# A minibinder against a Bacillales peroxiredoxin, mutation by mutation

Our starting design was a 65-residue minibinder that laid its helix across a helical face of a peroxiredoxin from Bacillales.

The target's sequence: MSREQAPDFCLPTLNKDQTVCLHDLRGKAVLLSFWVTWCPSCQADLPKKEVFARSLDASRFAFYTINVTGREADPDRVEPFIREHGYRFPVLLDHGRSTYDAYEISSVPTSVLINPEGRIVGRYGEETPFTDVIQDLGRLLG

The starting binder's sequence: MVELLKKYNKYVRLYRVEDDNGEVRYDVMETDGISGIWTLKASQRHLSLARAIAALLAWEIDQQQ

Here is the predicted structure of the unmutated complex.
Amino acid sequence: MSREQAPDFCLPTLNKDQTVCLHDLRGKAVLLSFWVTWCPSCQADLPKKEVFARSLDASRFAFYTINVTGREADPDRVEPFIREHGYRFPVLLDHGRSTYDAYEISSVPTSVLINPEGRIVGRYGEETPFTDVIQDLGRLLG
Amino acid sequence: MVELLKKYNKYVRLYRVEDDNGEVRYDVMETDGISGIWTLKASQRHLSLARAIAALLAWEIDQQQ
Repeated sequence: MSREQAPDFCLPTLNKDQTVCLHDLRGKAVLLSFWVTWCPSCQADLPKKEVFARSLDASRFAFYTINVTGREADPDRVEPFIREHGYRFPVLLDHGRSTYDAYEISSVPTSVLINPEGRIVGRYGEETPFTDVIQDLGRLLG
Repeated sequence: MVELLKKYNKYVRLYRVEDDNGEVRYDVMETDGISGIWTLKASQRHLSLARAIAALLAWEIDQQQ
């Protein structure tokens, strides 16, 4: 069965000192997590992403969160939100909601698992325990 | 061969398991602290993912205390 090609993106980091493009991540599994600051489910989910990110060392996969700036009431509040919570997980800023829409995301939080060939192999809403997502990532890495 | 790698809290432990063929996996074990029973919650070939799962499970339990 053919697998859906992940839409490409080039998004700035929160500090705006780097740009991360999906096409530069070929050869790695990629896990993306979409979120906004005001969503209660996101607020409950983000600590799990922080624990995950802190547990990683150099690995064969890439992990990024994507703040959907086009769904923020005030995108300028994203940086203070991250700072005030002490979060260190990677944050990319969507161009409005362009990546969100291209990935056909309908709610947050949503995670998307992409294989090393750039194809989407999993989509996970808030009902999926994040440990299950990590296990799918493990199966993908072999 | 079974080796305890880390005790995350009193409920969650991470083990390295090597079978007779020399193949290694990493098992995350959890207990409810009541039954005396330890349950396999995850088995991973990649140490970093096993650590992530163990840390998450331990963190979640600690939030409930």

Along the binder's helix, Leu49 sat against the target's Phe61, Ile134 and Leu137. Binder Ala52 met target Phe52, while binder Ile53 and Leu57 lay beside target Thr131. Binder Leu56 reached the target's Lys48, Val51, Phe130 and Thr131, and binder Trp59 covered target Pro47 and Val51. In the preceding loop, the binder's Arg45 and His46 met the target's C-terminus.

Every structure and outcome we will look at was computed, and none was measured. Each variant was made from the baseline, the best design up to that point, and its mutations were kept only if it did better. Mutations always refer to the binder.

## Mutations to Phe46 and Ser52

We begin with phenylalanine in place of His46 and serine in place of Ala52, which left predicted binding about the same. The histidine had hydrogen-bonded to the backbone of target Gly142. Phenylalanine could not, but it kept target Leu141 and reached Arg60 and Phe61. The serine added a hydrogen bond to target Phe52's backbone.

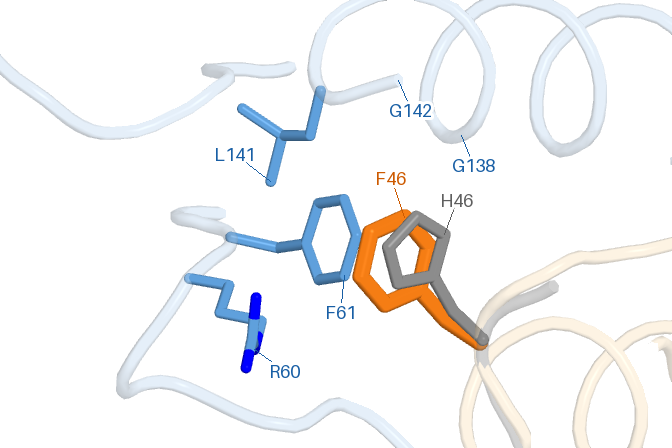
Phenylalanine in place of His46 near target Arg60, Phe61, Leu141 and Gly142, with the old side chain gray, the new one orange and target residues blue. In every panel, a dashed line is a polar contact in that particular model; only those that persist from model to model count as bonds in the text.

## Mutations to Met42 and Leu45

With methionine in place of Ala42 and leucine in place of Arg45, computed binding held steady. Strand residue Ala42 had only grazed target Gln135, whereas the longer methionine lay along Thr131, Asp132 and Gln135. Hydrogen bonds to Gln135 also appeared nearby, but the binder's loop loosened its hold on target Gly142. Gains and losses may have cancelled.

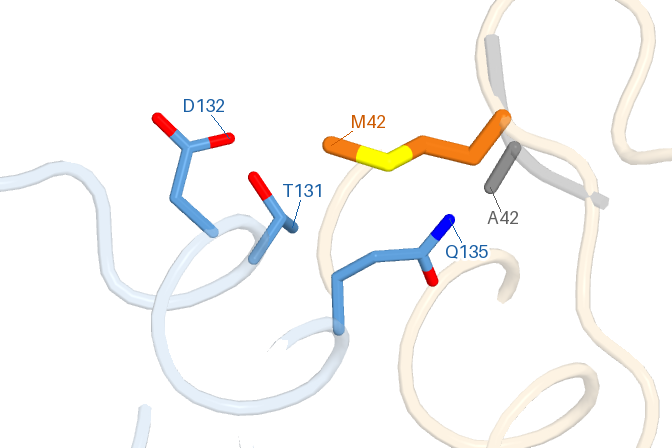
Methionine in place of Ala42, with target Thr131, Asp132 and Gln135.

## Mutations to Val42 and Tyr46

Valine in place of Ala42, together with tyrosine in place of His46, was level with the baseline by the score. Valine made firmer contact with target Gln135. Tyrosine rested against the target's Phe61, Gly138 and Leu141, hydrogen-bonding to the backbone of Leu141 instead of Gly142. The loop apparently had room for a bigger ring.

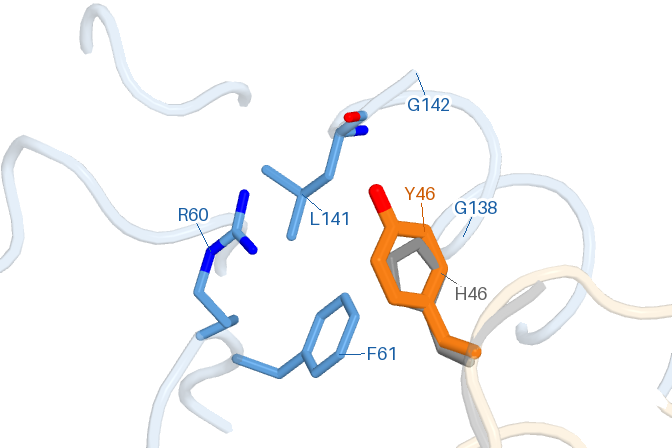
Tyrosine in place of His46, with target Arg60, Phe61, Gly138, Leu141 and Gly142.

## Mutations to Gln49 and Tyr59

Glutamine in place of Leu49 and tyrosine in place of Trp59 made predicted binding far weaker, and no reliable pose emerged. The leucine had occupied the hydrophobic patch of target Phe61, Ile134 and Leu137, where a polar amide would plausibly lack partners. The ring over target Pro47 and Val51 shrank too, so this variant alone could not assign blame.

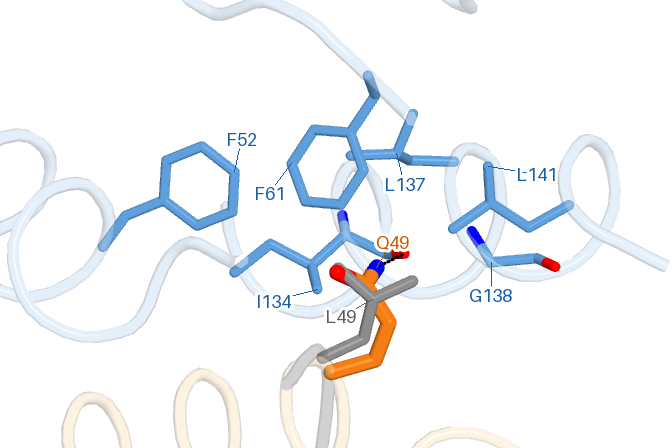
Glutamine in place of Leu49, with target Phe52, Phe61, Ile134 and Leu137.

## Mutations to Tyr42 and Asn57

Next came tyrosine in place of Ala42 and asparagine in place of Leu57, a pair computed to be highly unfavorable. The binder's placement became uncertain. Tyrosine may have been too bulky beside target Gln135, or asparagine, short and often poor in helices, may have failed to replace leucine against target Thr131.

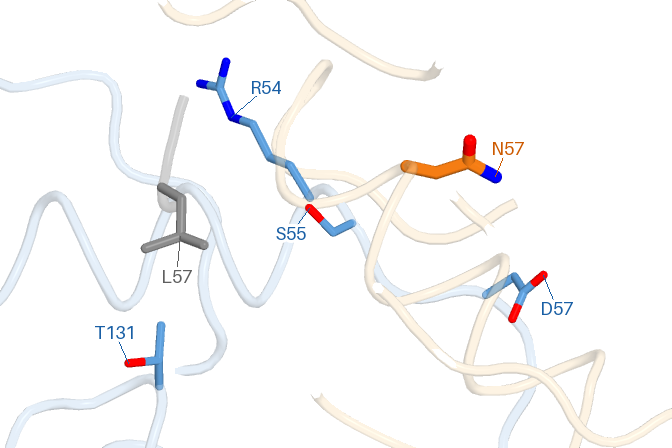
Asparagine in place of Leu57, overlaid on the earlier design's pose, with target Arg54, Ser55, Asp57 and Thr131.

## Mutation to Glu45

Glutamate in place of Arg45 was expected neither to help nor to hurt. Arginine had leaned on target Gly142, which glutamate merely brushed, while binder His46 picked up target Phe61 and Gly138. Tolerance of a reversed charge suggested that this loop side chain contributed little.

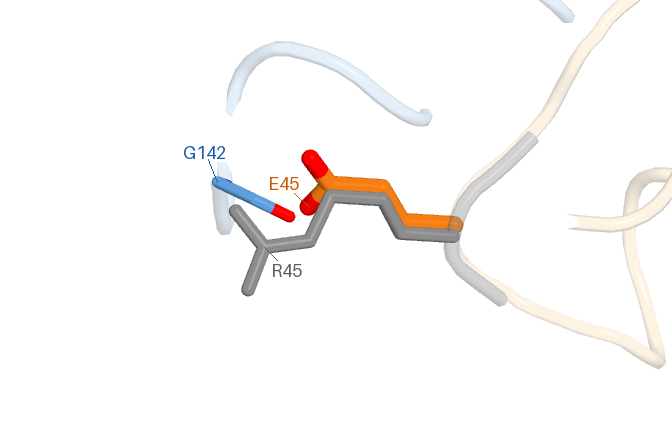
Glutamate in place of Arg45, beside target Gly142.

## Mutations to Asn44 and Val59

Predicted binding hardly moved with asparagine in place of Gln44 and valine in place of Trp59. On the strand, a glancing contact became a hydrogen bond to target Gln135. Valine, however, lost the tryptophan's hold on target Pro47 and Val51. Either that hold was dispensable or the new contacts compensated for it.

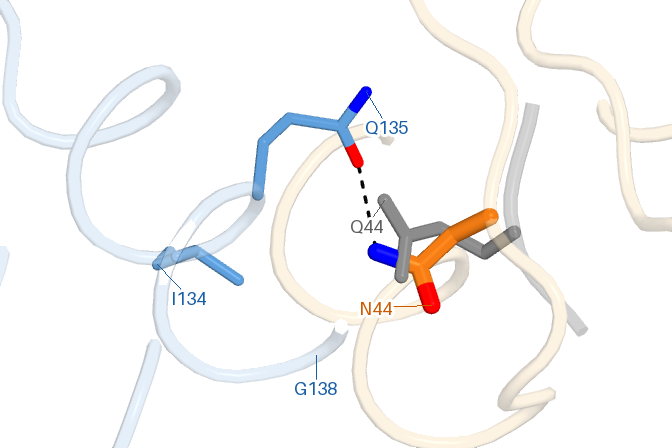
Asparagine in place of Gln44, with target Ile134, Gln135 and Gly138.

## Mutation to Ser52

On its own, serine in place of Ala52 was computed to be neutral. It stayed against target Phe52 and again hydrogen-bonded to that residue's backbone. A hydroxyl must shed water to make such a bond, which may explain why nothing was gained.

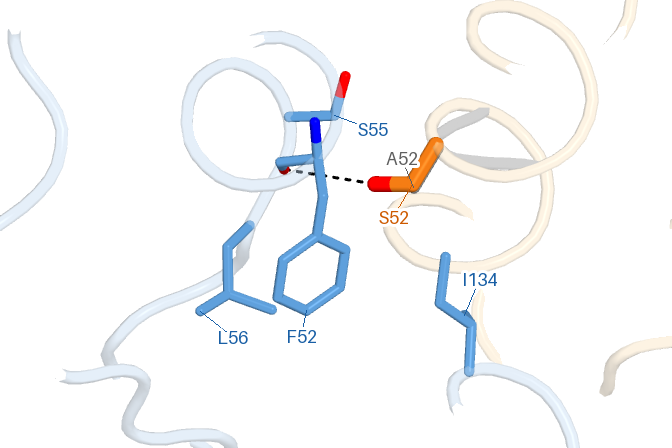
Serine in place of Ala52, with target Phe52, Ser55, Leu56 and Ile134.

## Mutation to Glu48

With glutamate in place of Ser48, computed binding went up, and this variant became the baseline. From the binder's helix, serine had scarcely reached the target's Ser55 and Asp57. Glutamate lay against target Leu56 and hydrogen-bonded to the backbone of target Asp57. Its length probably brought that loop within reach, and a backbone amide is a natural partner for a carboxylate.

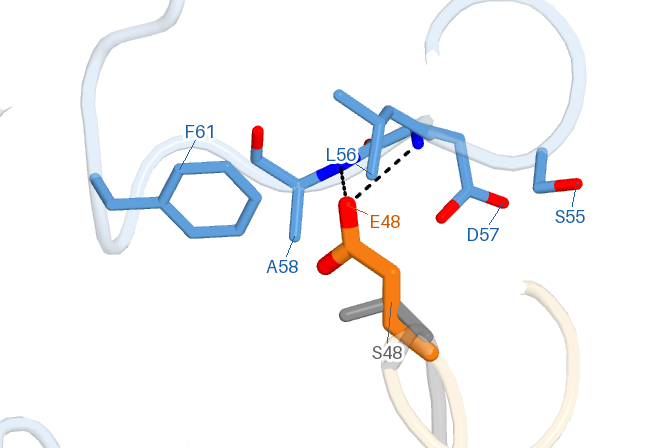
Glutamate in place of Ser48, with target Ser55, Leu56, Asp57 and Ala58.

## Mutations to Leu46 and Lys56

Leucine in place of His46, combined with lysine in place of Leu56, was far inferior by the score and yielded no trustworthy pose. Binder Leu56 had nestled among the target's Lys48, Val51, Phe130 and Thr131, so lysine would bring charge into a largely nonpolar site beside another lysine. That seemed the likelier cause, since position 46 had already accepted phenylalanine, but neither mutation was tested alone.

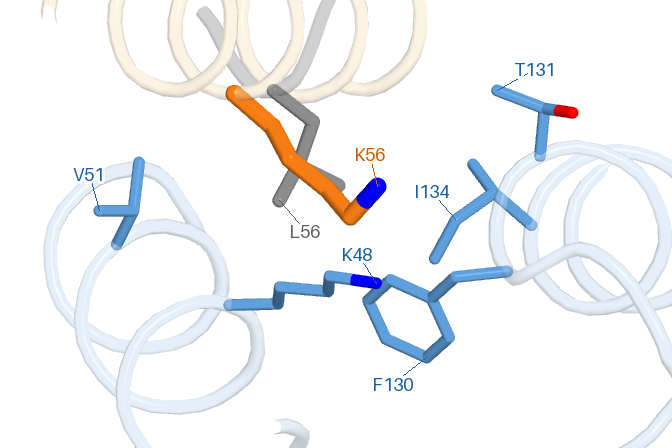
Lysine in place of Leu56, with target Lys48, Val51, Phe130 and Thr131.

## Mutations to Leu44 and Gln46

Predicted binding was stronger with leucine in place of Gln44 and glutamine in place of His46, and both entered the baseline. Glutamine kept the histidine's contact with target Leu141 and hydrogen-bonded to the backbones of both Gly138 and Gly142. A flexible amide may suit the exposed backbone where this target helix ends. Leucine only skimmed target Ile134, Gln135 and Gly138, though binder Ala42 and Ile53 now settled against Gln135. The credit belonged to the pair.

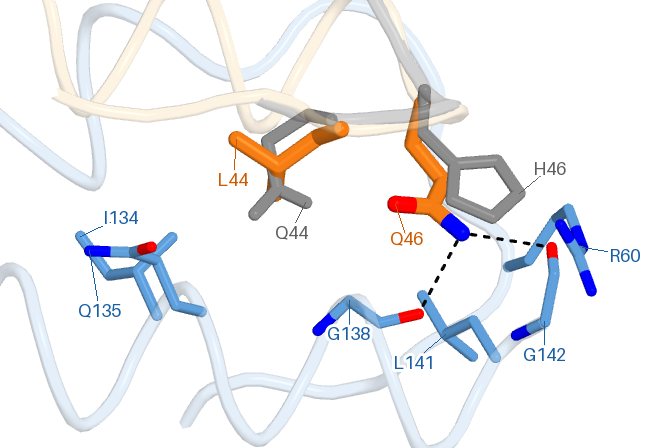
Glutamine in place of His46 and leucine in place of Gln44, with target Ile134, Gln135, Gly138, Leu141 and Gly142.

## Mutations to Trp55 and Val56

Tryptophan in place of Ala55 and valine in place of Leu56 were expected to hurt. The large ring reached the target's Val51, Arg54 and Ser55, well beyond the alanine, but the shorter valine lost target Phe130. Binder Gln46 and Glu48 each gave up a contact too. Added surface at the rim perhaps could not make up for a less well filled center.

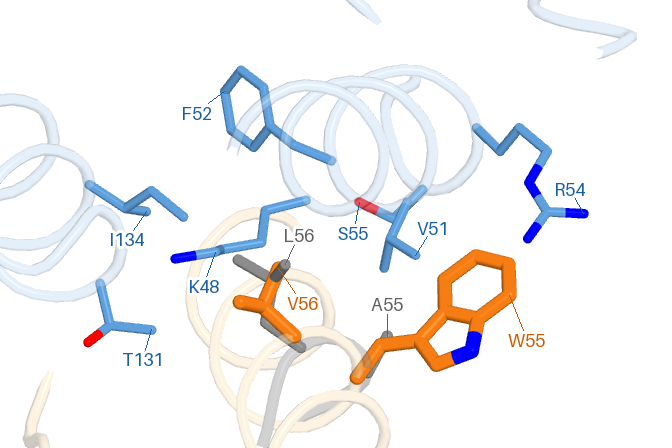
Valine in place of Leu56 and tryptophan in place of Ala55, with target Lys48, Val51, Arg54, Ser55 and Thr131.

## Mutation to Phe49

Computed binding went down with phenylalanine in place of Leu49. The ring kept all the leucine's partners and added the target's Leu56, Gly138 and Leu141, while binder Gln46 lost Leu141. More contact did not mean a better fit, possibly because the ring crowded the site.

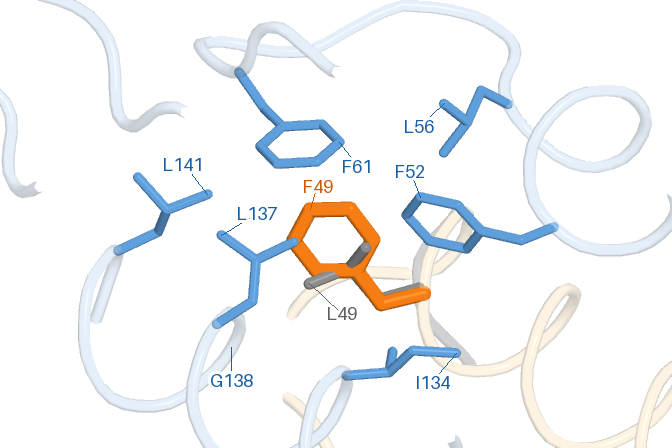
Phenylalanine in place of Leu49, with target Leu56, Phe61, Ile134, Leu137, Gly138 and Leu141.

## Mutations to Pro45 and Glu59

The variant with proline in place of Arg45 and glutamate in place of Trp59 was inferior by the score. Position 45 remained marginal beside target Gly142. Glutamate lost target Pro47 and only grazed Val51, and binder Leu56 slipped off target Phe130. A charge may have suited that nonpolar edge poorly, or proline may have constrained the loop.

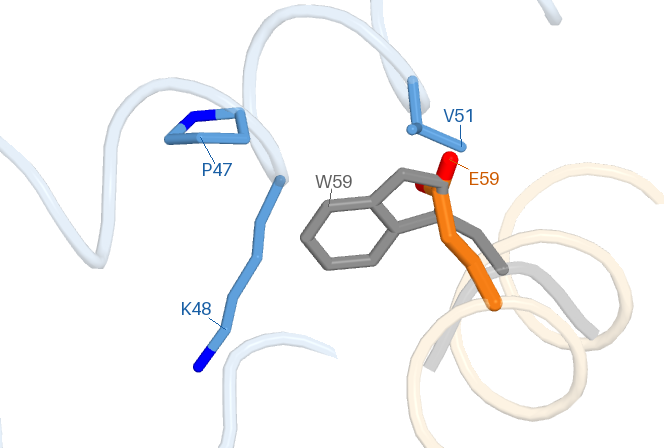
Glutamate in place of Trp59, with target Pro47, Lys48 and Val51.

## Mutations to Ser48 and Tyr59

Restoring serine in place of Glu48, with tyrosine in place of Trp59, left predicted binding essentially unchanged. Serine gave up the hydrogen bond to the target loop, here made to Ala58's backbone, so glutamate was not indispensable in this setting. Tyrosine covered target Pro47 and Val51 as tryptophan had, which pointed to Gln49 as the likelier cause of the earlier collapse.

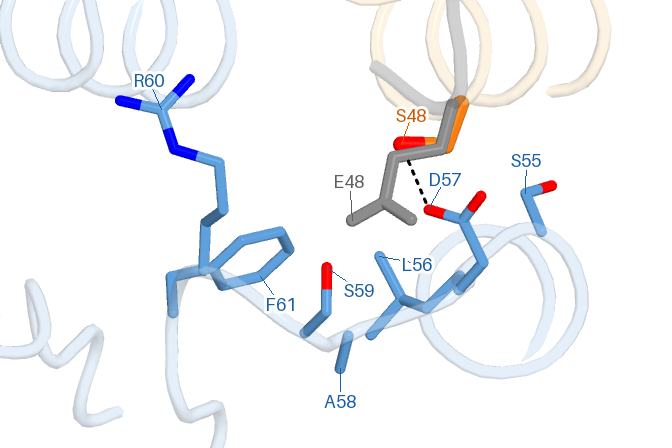
Serine in place of Glu48, with target Ser55, Leu56, Asp57 and Ala58.

## Mutations to Ile44 and Ile49

Isoleucine in place of both Leu44 and Leu49 was expected to hurt badly. Ile49 kept the hydrophobic patch and added target Gly138 and Leu141, while Ile44 only brushed target Gln135. Binder Ala42 lost Gln135, and binder Glu48 lost its hydrogen bond. Branching near the backbone may have disturbed the fit, but the contacts hardly explained so large a drop.

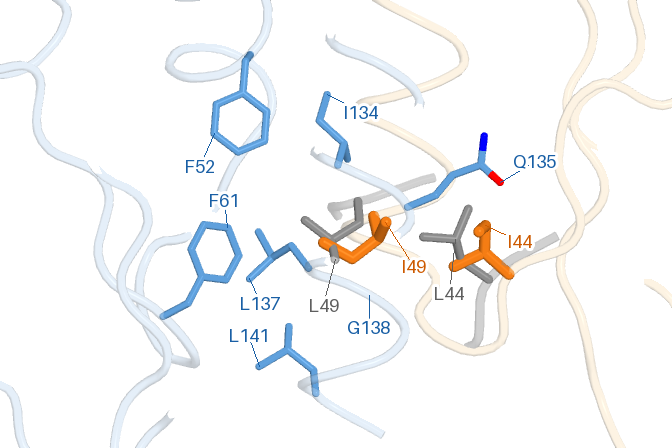
Isoleucine in place of Leu49 and Leu44, with target Phe61, Ile134, Gln135, Leu137, Gly138 and Leu141.

## Mutations to Thr2 and Glu29

Threonine in place of Val2 and glutamate in place of Met29 were computed to be favorable, and both joined the baseline. Neither strand position made lasting contact with the target, before or after, although binder Leu44 settled against target Gln135. The contacts gave no clear explanation, and an effect on the binder's own fold was only a possibility.

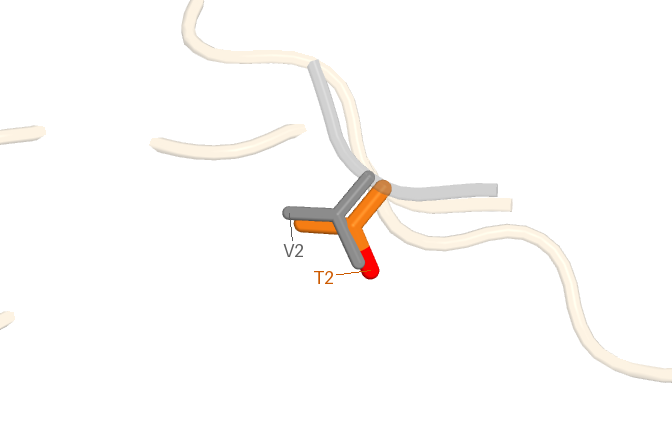
Threonine in place of Val2, with no target residue near enough to be drawn.

## Mutation to Met48

Methionine in place of Glu48 made little difference to computed binding. It gave up the hydrogen bond to target Asp57's backbone, kept target Leu56 and gained target Phe61. Nonpolar contact seemed able to stand in for the polar one.

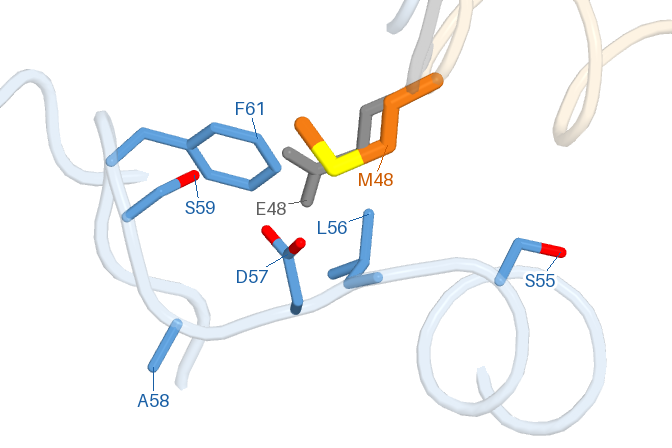
Methionine in place of Glu48, with target Leu56, Asp57 and Phe61.

## Mutations to Gln44 and Lys49

With glutamine in place of Leu44 and lysine in place of Leu49, predicted binding was far weaker, and the binder found no dependable pose. Glutamine had occupied position 44 in the starting design, so suspicion fell on lysine, whose charge would face the target's hydrophobic Phe61, Ile134 and Leu137.

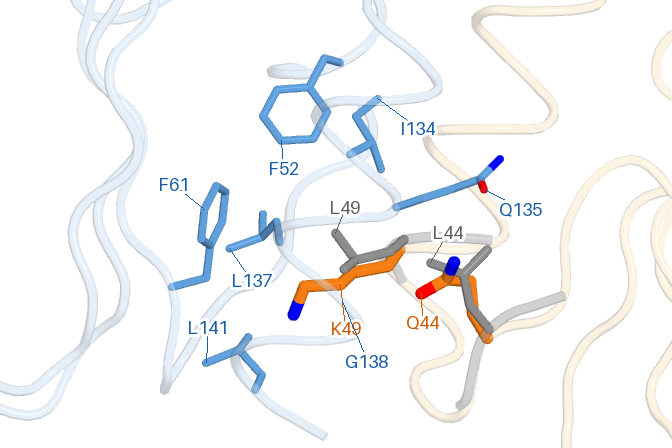
Lysine in place of Leu49 and glutamine in place of Leu44, with target Phe61, Ile134, Gln135 and Leu137.

## The resulting design and what the target wanted

The best design carried Thr2, Glu29, Leu44, Gln46 and Glu48. It was far superior to the start by the score, and its interface was predicted with confidence.

Its sequence: MTELLKKYNKYVRLYRVEDDNGEVRYDVEETDGISGIWTLKASLRQLELARAIAALLAWEIDQQQ

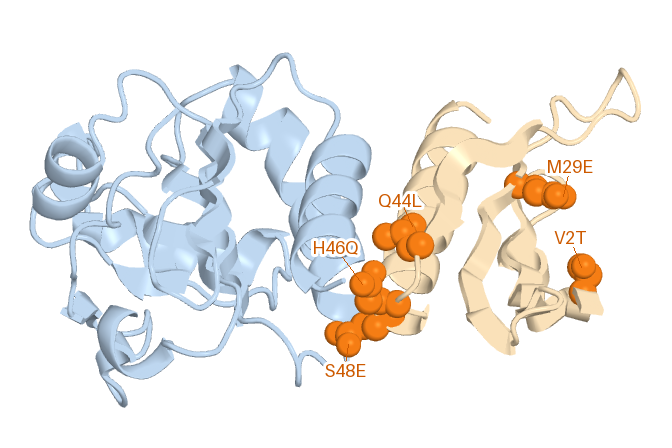
The whole final complex, with the target pale blue, the binder pale orange and the side chains that differ from the start as orange spheres.

So what did the predictions favor? At the center, they favored leucine at binder position 49, against target Phe61, Ile134 and Leu137, and at binder position 56, against target Val51 and Phe130. Every variant that replaced either did worse, though only Phe49 was tested alone. Binder Ile53, never varied, and Leu57 completed this face near target Thr131, while alanine or serine served at position 52.

Around that core, the predictions favored Gln46 for the backbone at the target's C-terminus, paired with Leu44 beside target Gln135. Glutamate or methionine at binder position 48 reached the target's loop, although serine sufficed in one setting. Tryptophan or tyrosine at 59 covered target Pro47 and Val51, and position 45 accepted either charge.

The things to avoid were polar or charged side chains in the hydrophobic core, changes to the shape of its leucines, and the assumption that more contacts would bring stronger predicted binding.